How does a small helical protein hold a surface that is greasy in the middle and charged around the edges? Apolar side chains must cover the grease, charges must meet their opposites, and polar groups in the loops need hydrogen-bonding partners. The target is an archaeal MBL fold metallo-hydrolase, and the binder is a 77-residue minibinder. Every structure and every effect on binding described here is computed by a prediction model; none has been measured in a laboratory.

Target sequence: MKLEMLHGDSWAKTYLLIDEESKQAILIDSVFGRHEYDLSVIQARGATLQHAIATHTHADHVTACFDLREKTGCEYVMWKDTVSLGISKFVDEDDVLMLGKTPLKFHFSPGHTNDSMIIEIPGHILTGDFLFNGEGGVGRDDLPSGRPKIHFEALSVLNRFDDEVMVQSGHDPPGTVMRNLGWNRENNPILKMKTYAEYIAWQERQWEILGPVTQIKIAVPANIFAEAPESDVMNKPS

Starting binder sequence: MSEETREAILEYAEDNLRAIIEKVKKKRDRSGEEREEAKRRARAFLEYFLDNASTEEDRERFKKRFDISKVLQILDD

On the target, V83, L85, P144, V220, P221, I224 and F225 supply most of the grease, while K217, E227, R147 and D142 supply charge. The binder answers mainly with helix 1 and helix 2, plus the loop that follows helix 2. Each step below tests swaps on the best design so far.

## Step 1: a ring on helix 1

Problem: Take Y to M at position 12 of the binder. In helix 1, Y12 lies against the target's I216 and K217. Is the binder with this swap predicted to be a worse binder than the starting design?

Solution: No, it is predicted to bind better, and M12 is carried forward. M12 keeps both contacts and adds the target's V220 and P221. A likely reason is that methionine, flexible and without a hydroxyl, suits this apolar patch better.

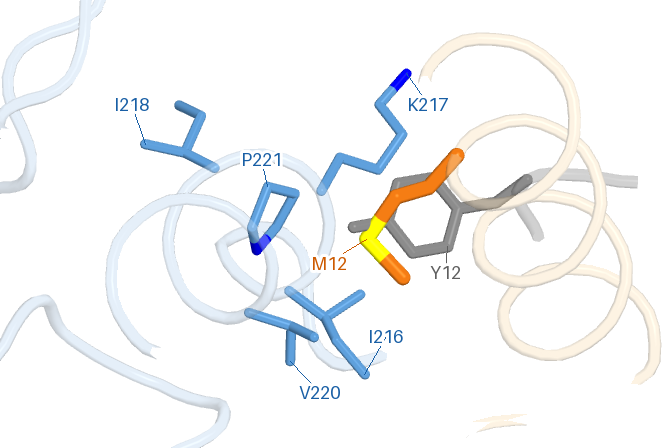
Y12M on the binder, with the old side chain in gray, the new one in orange, and target residues including I216, K217, V220 and P221 in blue. Here and below, any dashes link polar atoms that lie close in one sampled model; only those that persist from model to model count as bonds in the text.

## Step 2: two arginines on helix 2

Problem: Now swap E to R at position 47 and Y to R at position 48. Binder residue E47 touches the target's V83; its neighbor Y48 reaches V83, P144, V220 and I224. What happens to predicted binding of the target?

Solution: Binding probably deteriorates, and by a lot, so the best design so far stands. The model finds no reliable placement for either arginine. Probably two positive charges are poorly matched to such an apolar patch, though the pair can't be split into separate effects.

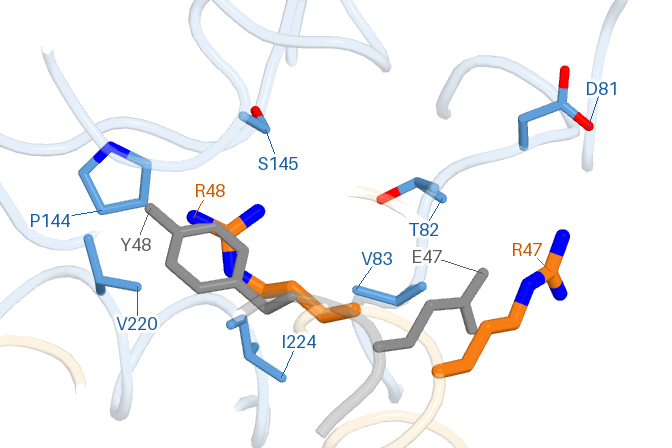
E47R and Y48R on the binder, near target residues V83, P144, V220 and I224.

## Step 3: trimming helix 1, keeping a charge

Problem: Swap M to A at position 12 and R to K at position 41. M12 covers the target's I216, K217, V220 and P221. R41, in helix 2, lies on F225 and forms a salt bridge with E227. In which direction does the pair push predicted binding?

Solution: Nowhere; it stays about level, and the best design so far is kept. A12 touches only K217, while K41 retains both of arginine's contacts. Lysine is also positive, which fits the surviving salt bridge. Why the losses at position 12 cost so little, the contacts don't say.

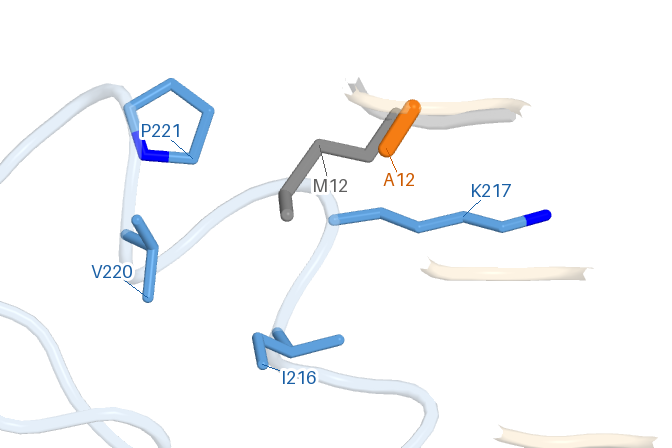
M12A on the binder, near target residues I216, K217, V220 and P221.

## Step 4: valine at both positions

Problem: The same two binder positions, now M to V at position 12 and R to V at position 41. The old residues touch what they did before: the apolar patch around V220 for M12, F225 and E227 for R41. Evaluate the pair: predicted better binder, worse binder, or equivalent?

Solution: A far worse binder, by prediction, so M12 and R41 stay. Neither valine is placed reliably. Valine has no charge to offer the target's E227, which may be part of the cost, but the share of each swap is unknown.

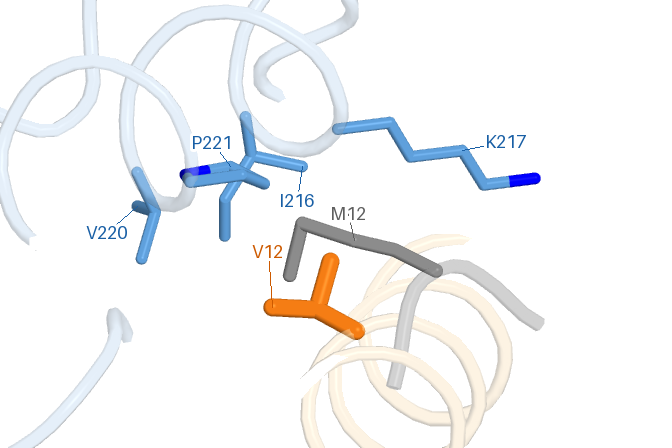
M12V on the binder, near target residues I216, K217, V220 and P221.

## Step 5: two large aromatics

Problem: Swap M to W at position 1 and E to F at position 47. M1, in the leading loop, touches the target's D142 and L143 and uses its own backbone to hydrogen-bond D142. E47 touches V83. Gain, loss or no change in predicted binding?

Solution: Loss, and both swaps are dropped. W1 holds D142 and L143, adds P144, and its side chain now bonds to the backbone of D142. F47, however, only grazes V83. Perhaps a large apolar ring with so little to cover is a poor trade for a charged residue.

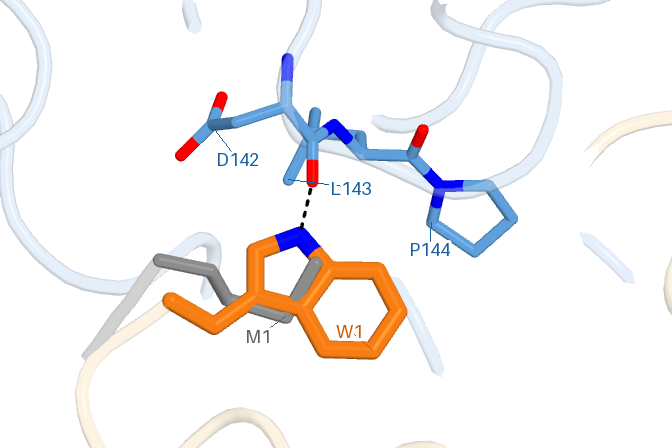
M1W on the binder, near target residues D142, L143 and P144.

## Step 6: reshaping the F225 contact

Problem: Swap R to H at position 41 and F to W at position 45, both in helix 2. R41 pairs with the target's E227 and lies on F225; F45 touches P221, I224 and F225. Is this binder predicted to be worse than the best design so far?

Solution: Yes, it is predicted to bind far worse, and R41 and F45 remain. Neither new residue has a dependable placement. Tryptophan is bulkier than phenylalanine and histidine is a weaker positive charge than arginine, so either could be at fault.

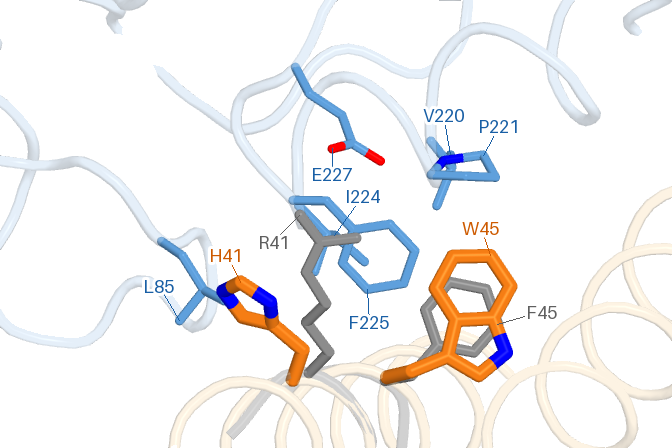
R41H and F45W on the binder, with the variant laid onto the earlier design's pose, near target residues P221, I224, F225 and E227.

## Step 7: the start of helix 1

Problem: Swap E to D at position 4 and T to H at position 5. E4 just grazes the target's P212. T5 lies on P212, and its side chain hydrogen-bonds to the backbone of V213. What happens to predicted binding?

Solution: Binding probably improves, and D4 and H5 are carried forward. D4 has no lasting contact. H5 keeps threonine's contacts and also lies against V213. Histidine's larger ring plausibly covers more while still hydrogen-bonding, but the swaps were made together. Elsewhere, the backbone of S54 now bonds to that of the target's P144.

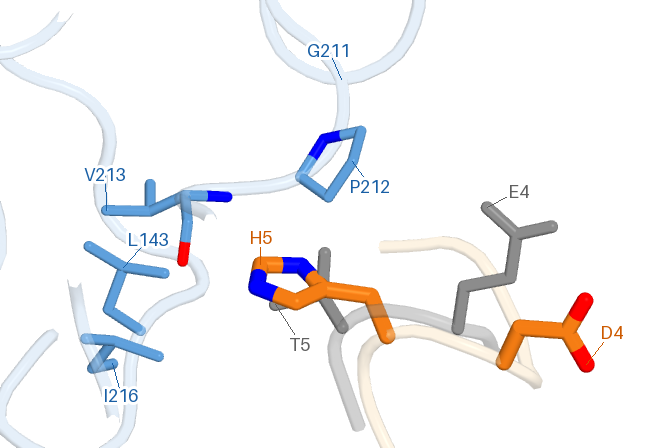
E4D and T5H on the binder, near target residues P212 and V213.

## Step 8: a negative charge in the loop

Problem: Swap S to E at position 54, in the loop after helix 2. S54 shares a backbone-to-backbone hydrogen bond with the target's P144 and touches G146. In which direction does this single swap push predicted binding?

Solution: Downward, and steeply, so S54 stays. E54 lies against the target's R147, but the bond to P144 is gone, and M1 lets go of D142 and L143. Probably the larger, charged side chain doesn't suit this tight spot, even with a positive residue nearby.

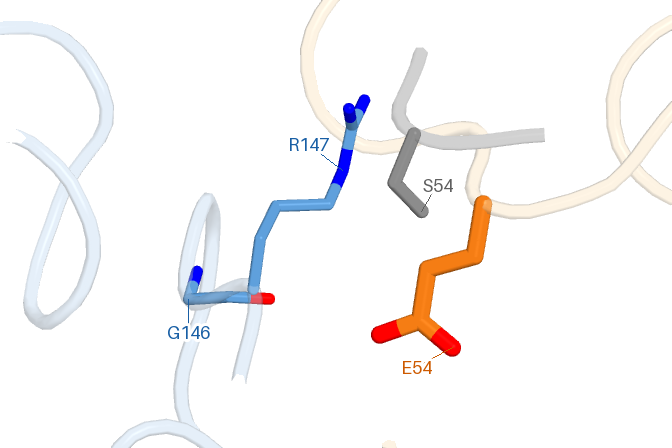
S54E on the binder, with the old binder laid onto the new pose, near target residues G146 and R147.

## Step 9: a smaller helix residue, a larger loop residue

Problem: Swap A to G at position 44 and S to N at position 54. A44, in helix 2, touches the target's L85; S54 has the P144 bond and G146 contact just described. Evaluate the pair: predicted better binder, worse binder, or equivalent?

Solution: A worse binder, by prediction, and both swaps are set aside. G44 loses L85 and only brushes V83 and I224. N54's side chain bonds to the backbone of G146 and it touches R147, but the P144 bond is lost. Glycine has no side chain to cover grease, which may contribute.

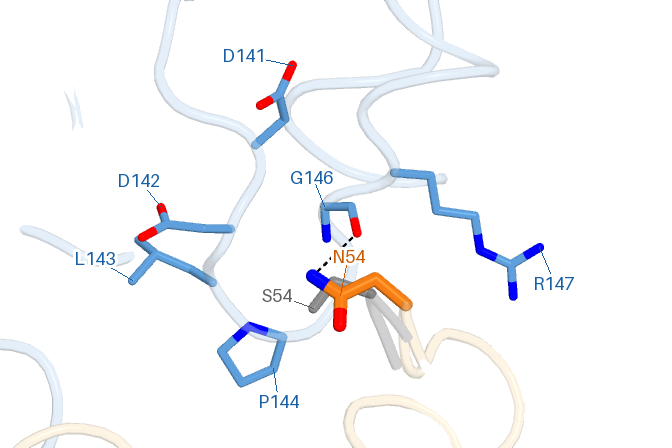
S54N on the binder, near target residues P144, G146 and R147.

## Step 10: more grease on helix 2

Problem: Swap F to M at position 45 and N to L at position 52. F45 covers the target's P221, I224 and F225. N52 hydrogen-bonds to N114 and touches S145. Gain, loss or no change in predicted binding?

Solution: No change to speak of, and the best design so far is kept. M45 holds only F225; L52 gives up N114 for P144 and S145. Leucine can't replace asparagine's hydrogen bond, but its new apolar contact may offset that.

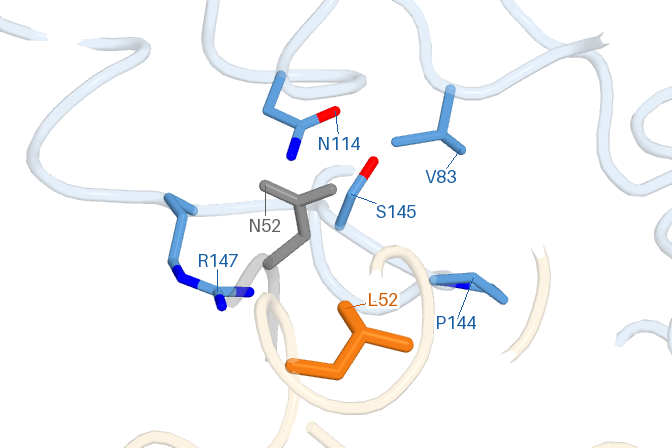
N52L on the binder, near target residues N114, P144 and S145.

## Step 11: polarity at two apolar contacts

Problem: Swap N to R at position 16 and F to Y at position 49. N16, in helix 1, touches the target's P221; F49, in helix 2, touches P144. Is this binder predicted to be worse than the best design so far?

Solution: Yes, far worse by prediction, and N16 and F49 stay. The model settles on no clear position for either new residue. Arginine brings size and charge to a proline contact, a plausible problem, but tyrosine's added hydroxyl can't be ruled out.

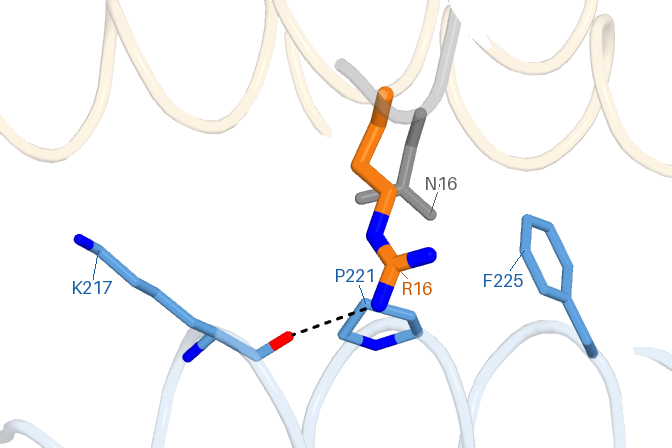
N16R on the binder, near target residues K217, P221 and F225.

## Step 12: polar helix, charged loop

Problem: Swap F to Q at position 45 and A to K at position 53. F45 covers the target's P221, I224 and F225. A53, in the loop, uses its backbone to hydrogen-bond P144 and R147. What happens to predicted binding?

Solution: Binding probably deteriorates sharply, so F45 and A53 remain. Neither replacement is placed with confidence. Glutamine is polar where the target is greasy, and lysine brings a like charge toward R147; either could hurt.

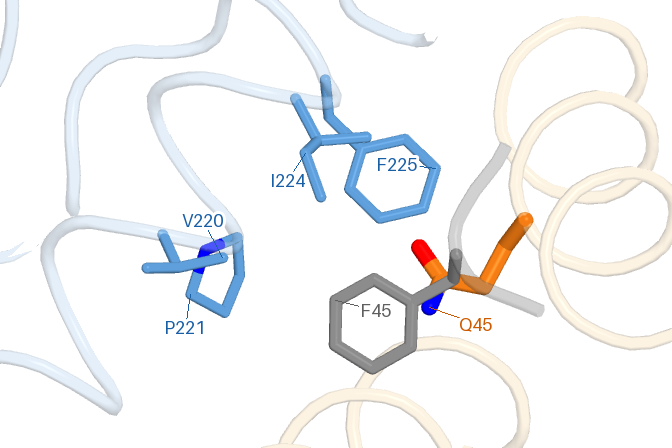
F45Q on the binder, near target residues V220, P221, I224 and F225.

## Step 13: leucine at the start of helix 1

Problem: Swap H to L at position 5 and D to Q at position 51. H5 touches the target's P212 and V213 and bonds to the backbone of V213. D51, in helix 2, uses its backbone to bond R147. In which direction does the pair push predicted binding?

Solution: Downward, and H5 and D51 stay. L5 leaves P212 and V213 for L143, while Q51 keeps the backbone bond. The binder's E11 gains a salt bridge with K217, yet S54 loses its bond to P144. Leucine can't make histidine's side-chain hydrogen bond, a possible cause.

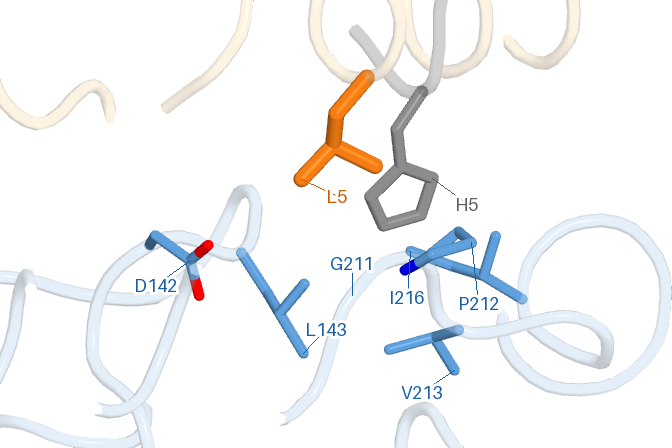
H5L on the binder, near target residues L143, P212 and V213.

## Step 14: two aliphatic swaps

Problem: Swap H to V at position 5 and Y to L at position 48. H5 has the contacts just listed; Y48 touches the target's V83, P144, S145, V220 and I224. Evaluate the pair: predicted better binder, worse binder, or equivalent?

Solution: A better binder, by prediction, and V5 and L48 are carried forward. V5 keeps P212 only. L48 keeps V83, P144 and I224. Elsewhere E11 pairs with K217 and M12 regains V220, though the S54 backbone bond to P144 is lost. A fully apolar leucine plausibly suits this greasy patch, but the two effects aren't separated.

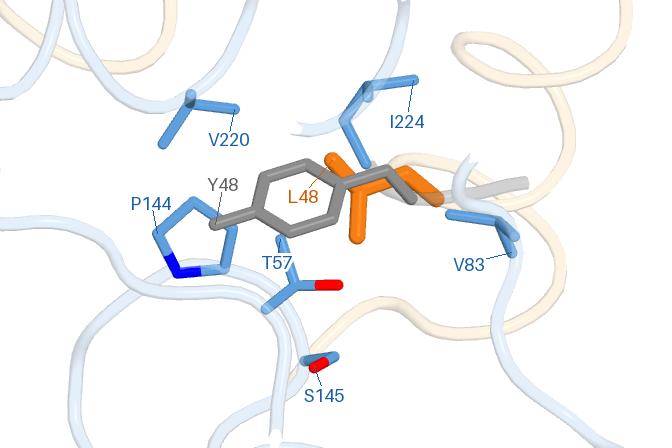
Y48L on the binder, near target residues V83, P144, S145, V220 and I224.

## Step 15: a charge on helix 1, a smaller residue on helix 2

Problem: Swap A to E at position 8 and F to V at position 45. A8 barely meets the target's K217; F45 still covers P221, I224 and F225. Gain, loss or no change in predicted binding?

Solution: Loss, a large one, so A8 and F45 stay. E8 makes only marginal contact with P212 and K217, and V45 keeps just F225. Valine is too small to cover what phenylalanine does, but M45 also kept only F225 without a clear penalty, so the contacts alone don't settle it.

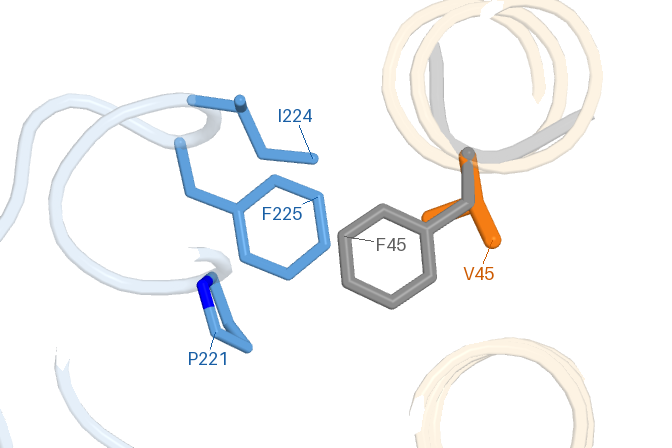
F45V on the binder, near target residues P221, I224 and F225.

## Step 16: smaller residues around the loop

Problem: Swap N to S at position 52 and S to A at position 54. N52 hydrogen-bonds to the target's N114. S54's side chain now bonds to the backbones of L143 and G146. Is this binder predicted to be worse than the best design so far?

Solution: Yes, far worse by prediction, and both swaps are dropped. S52 bonds to the backbone of S145 instead, and A54 has no lasting contact. In helix 1, I9 loses L143 and I216, and I20 loses F225. Alanine's side chain can't hydrogen-bond, which may be part of the cause.

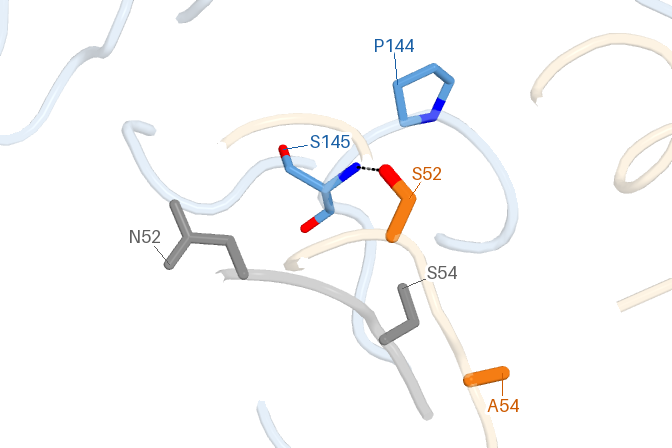
N52S and S54A on the binder, with the old binder laid onto the new pose, near target residues P144 and S145.

## What this target wants

The overall best is the design from step 14, which carries D4, V5, M12 and L48 and is predicted to bind far better than the start.

Final binder sequence: MSEDVREAILEMAEDNLRAIIEKVKKKRDRSGEEREEAKRRARAFLELFLDNASTEEDRERFKKRFDISKVLQILDD

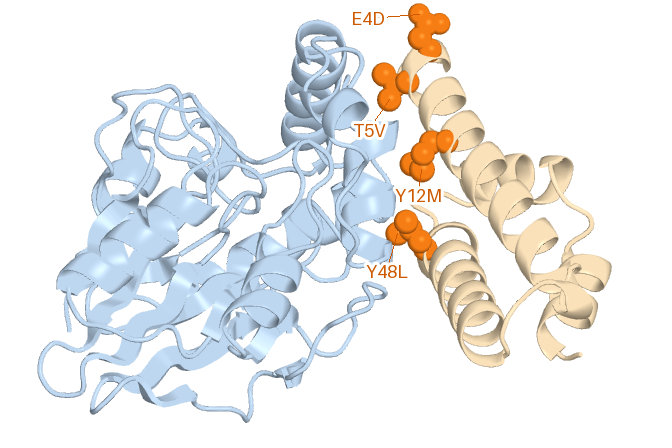
The whole final complex, with the target in pale blue, the binder in pale orange, and the side chains that differ from the start as orange spheres.

The predictions favor an apolar core with well-placed charges at its edge. On the binder, position 12 does well with flexible, apolar methionine, the clearest gain because it was tested alone. Position 48 favors leucine over arginine, and position 45 favors phenylalanine, with methionine tolerated; tryptophan, glutamine and valine all appear in poor pairs. Position 41 wants a full positive charge facing the target's E227: lysine is tolerated, while valine and histidine appear in poor pairs. Position 5 accepts valine or histidine, but leucine did less well in its pair.

In the loop, keep serine at position 54. Glutamate alone is predicted to be very costly there, and asparagine and alanine appear in losing pairs. Avoid putting arginine at positions 16, 47 or 48, where it comes only with large predicted losses. Most of these lessons rest on paired swaps, so treat them as leads to test one at a time.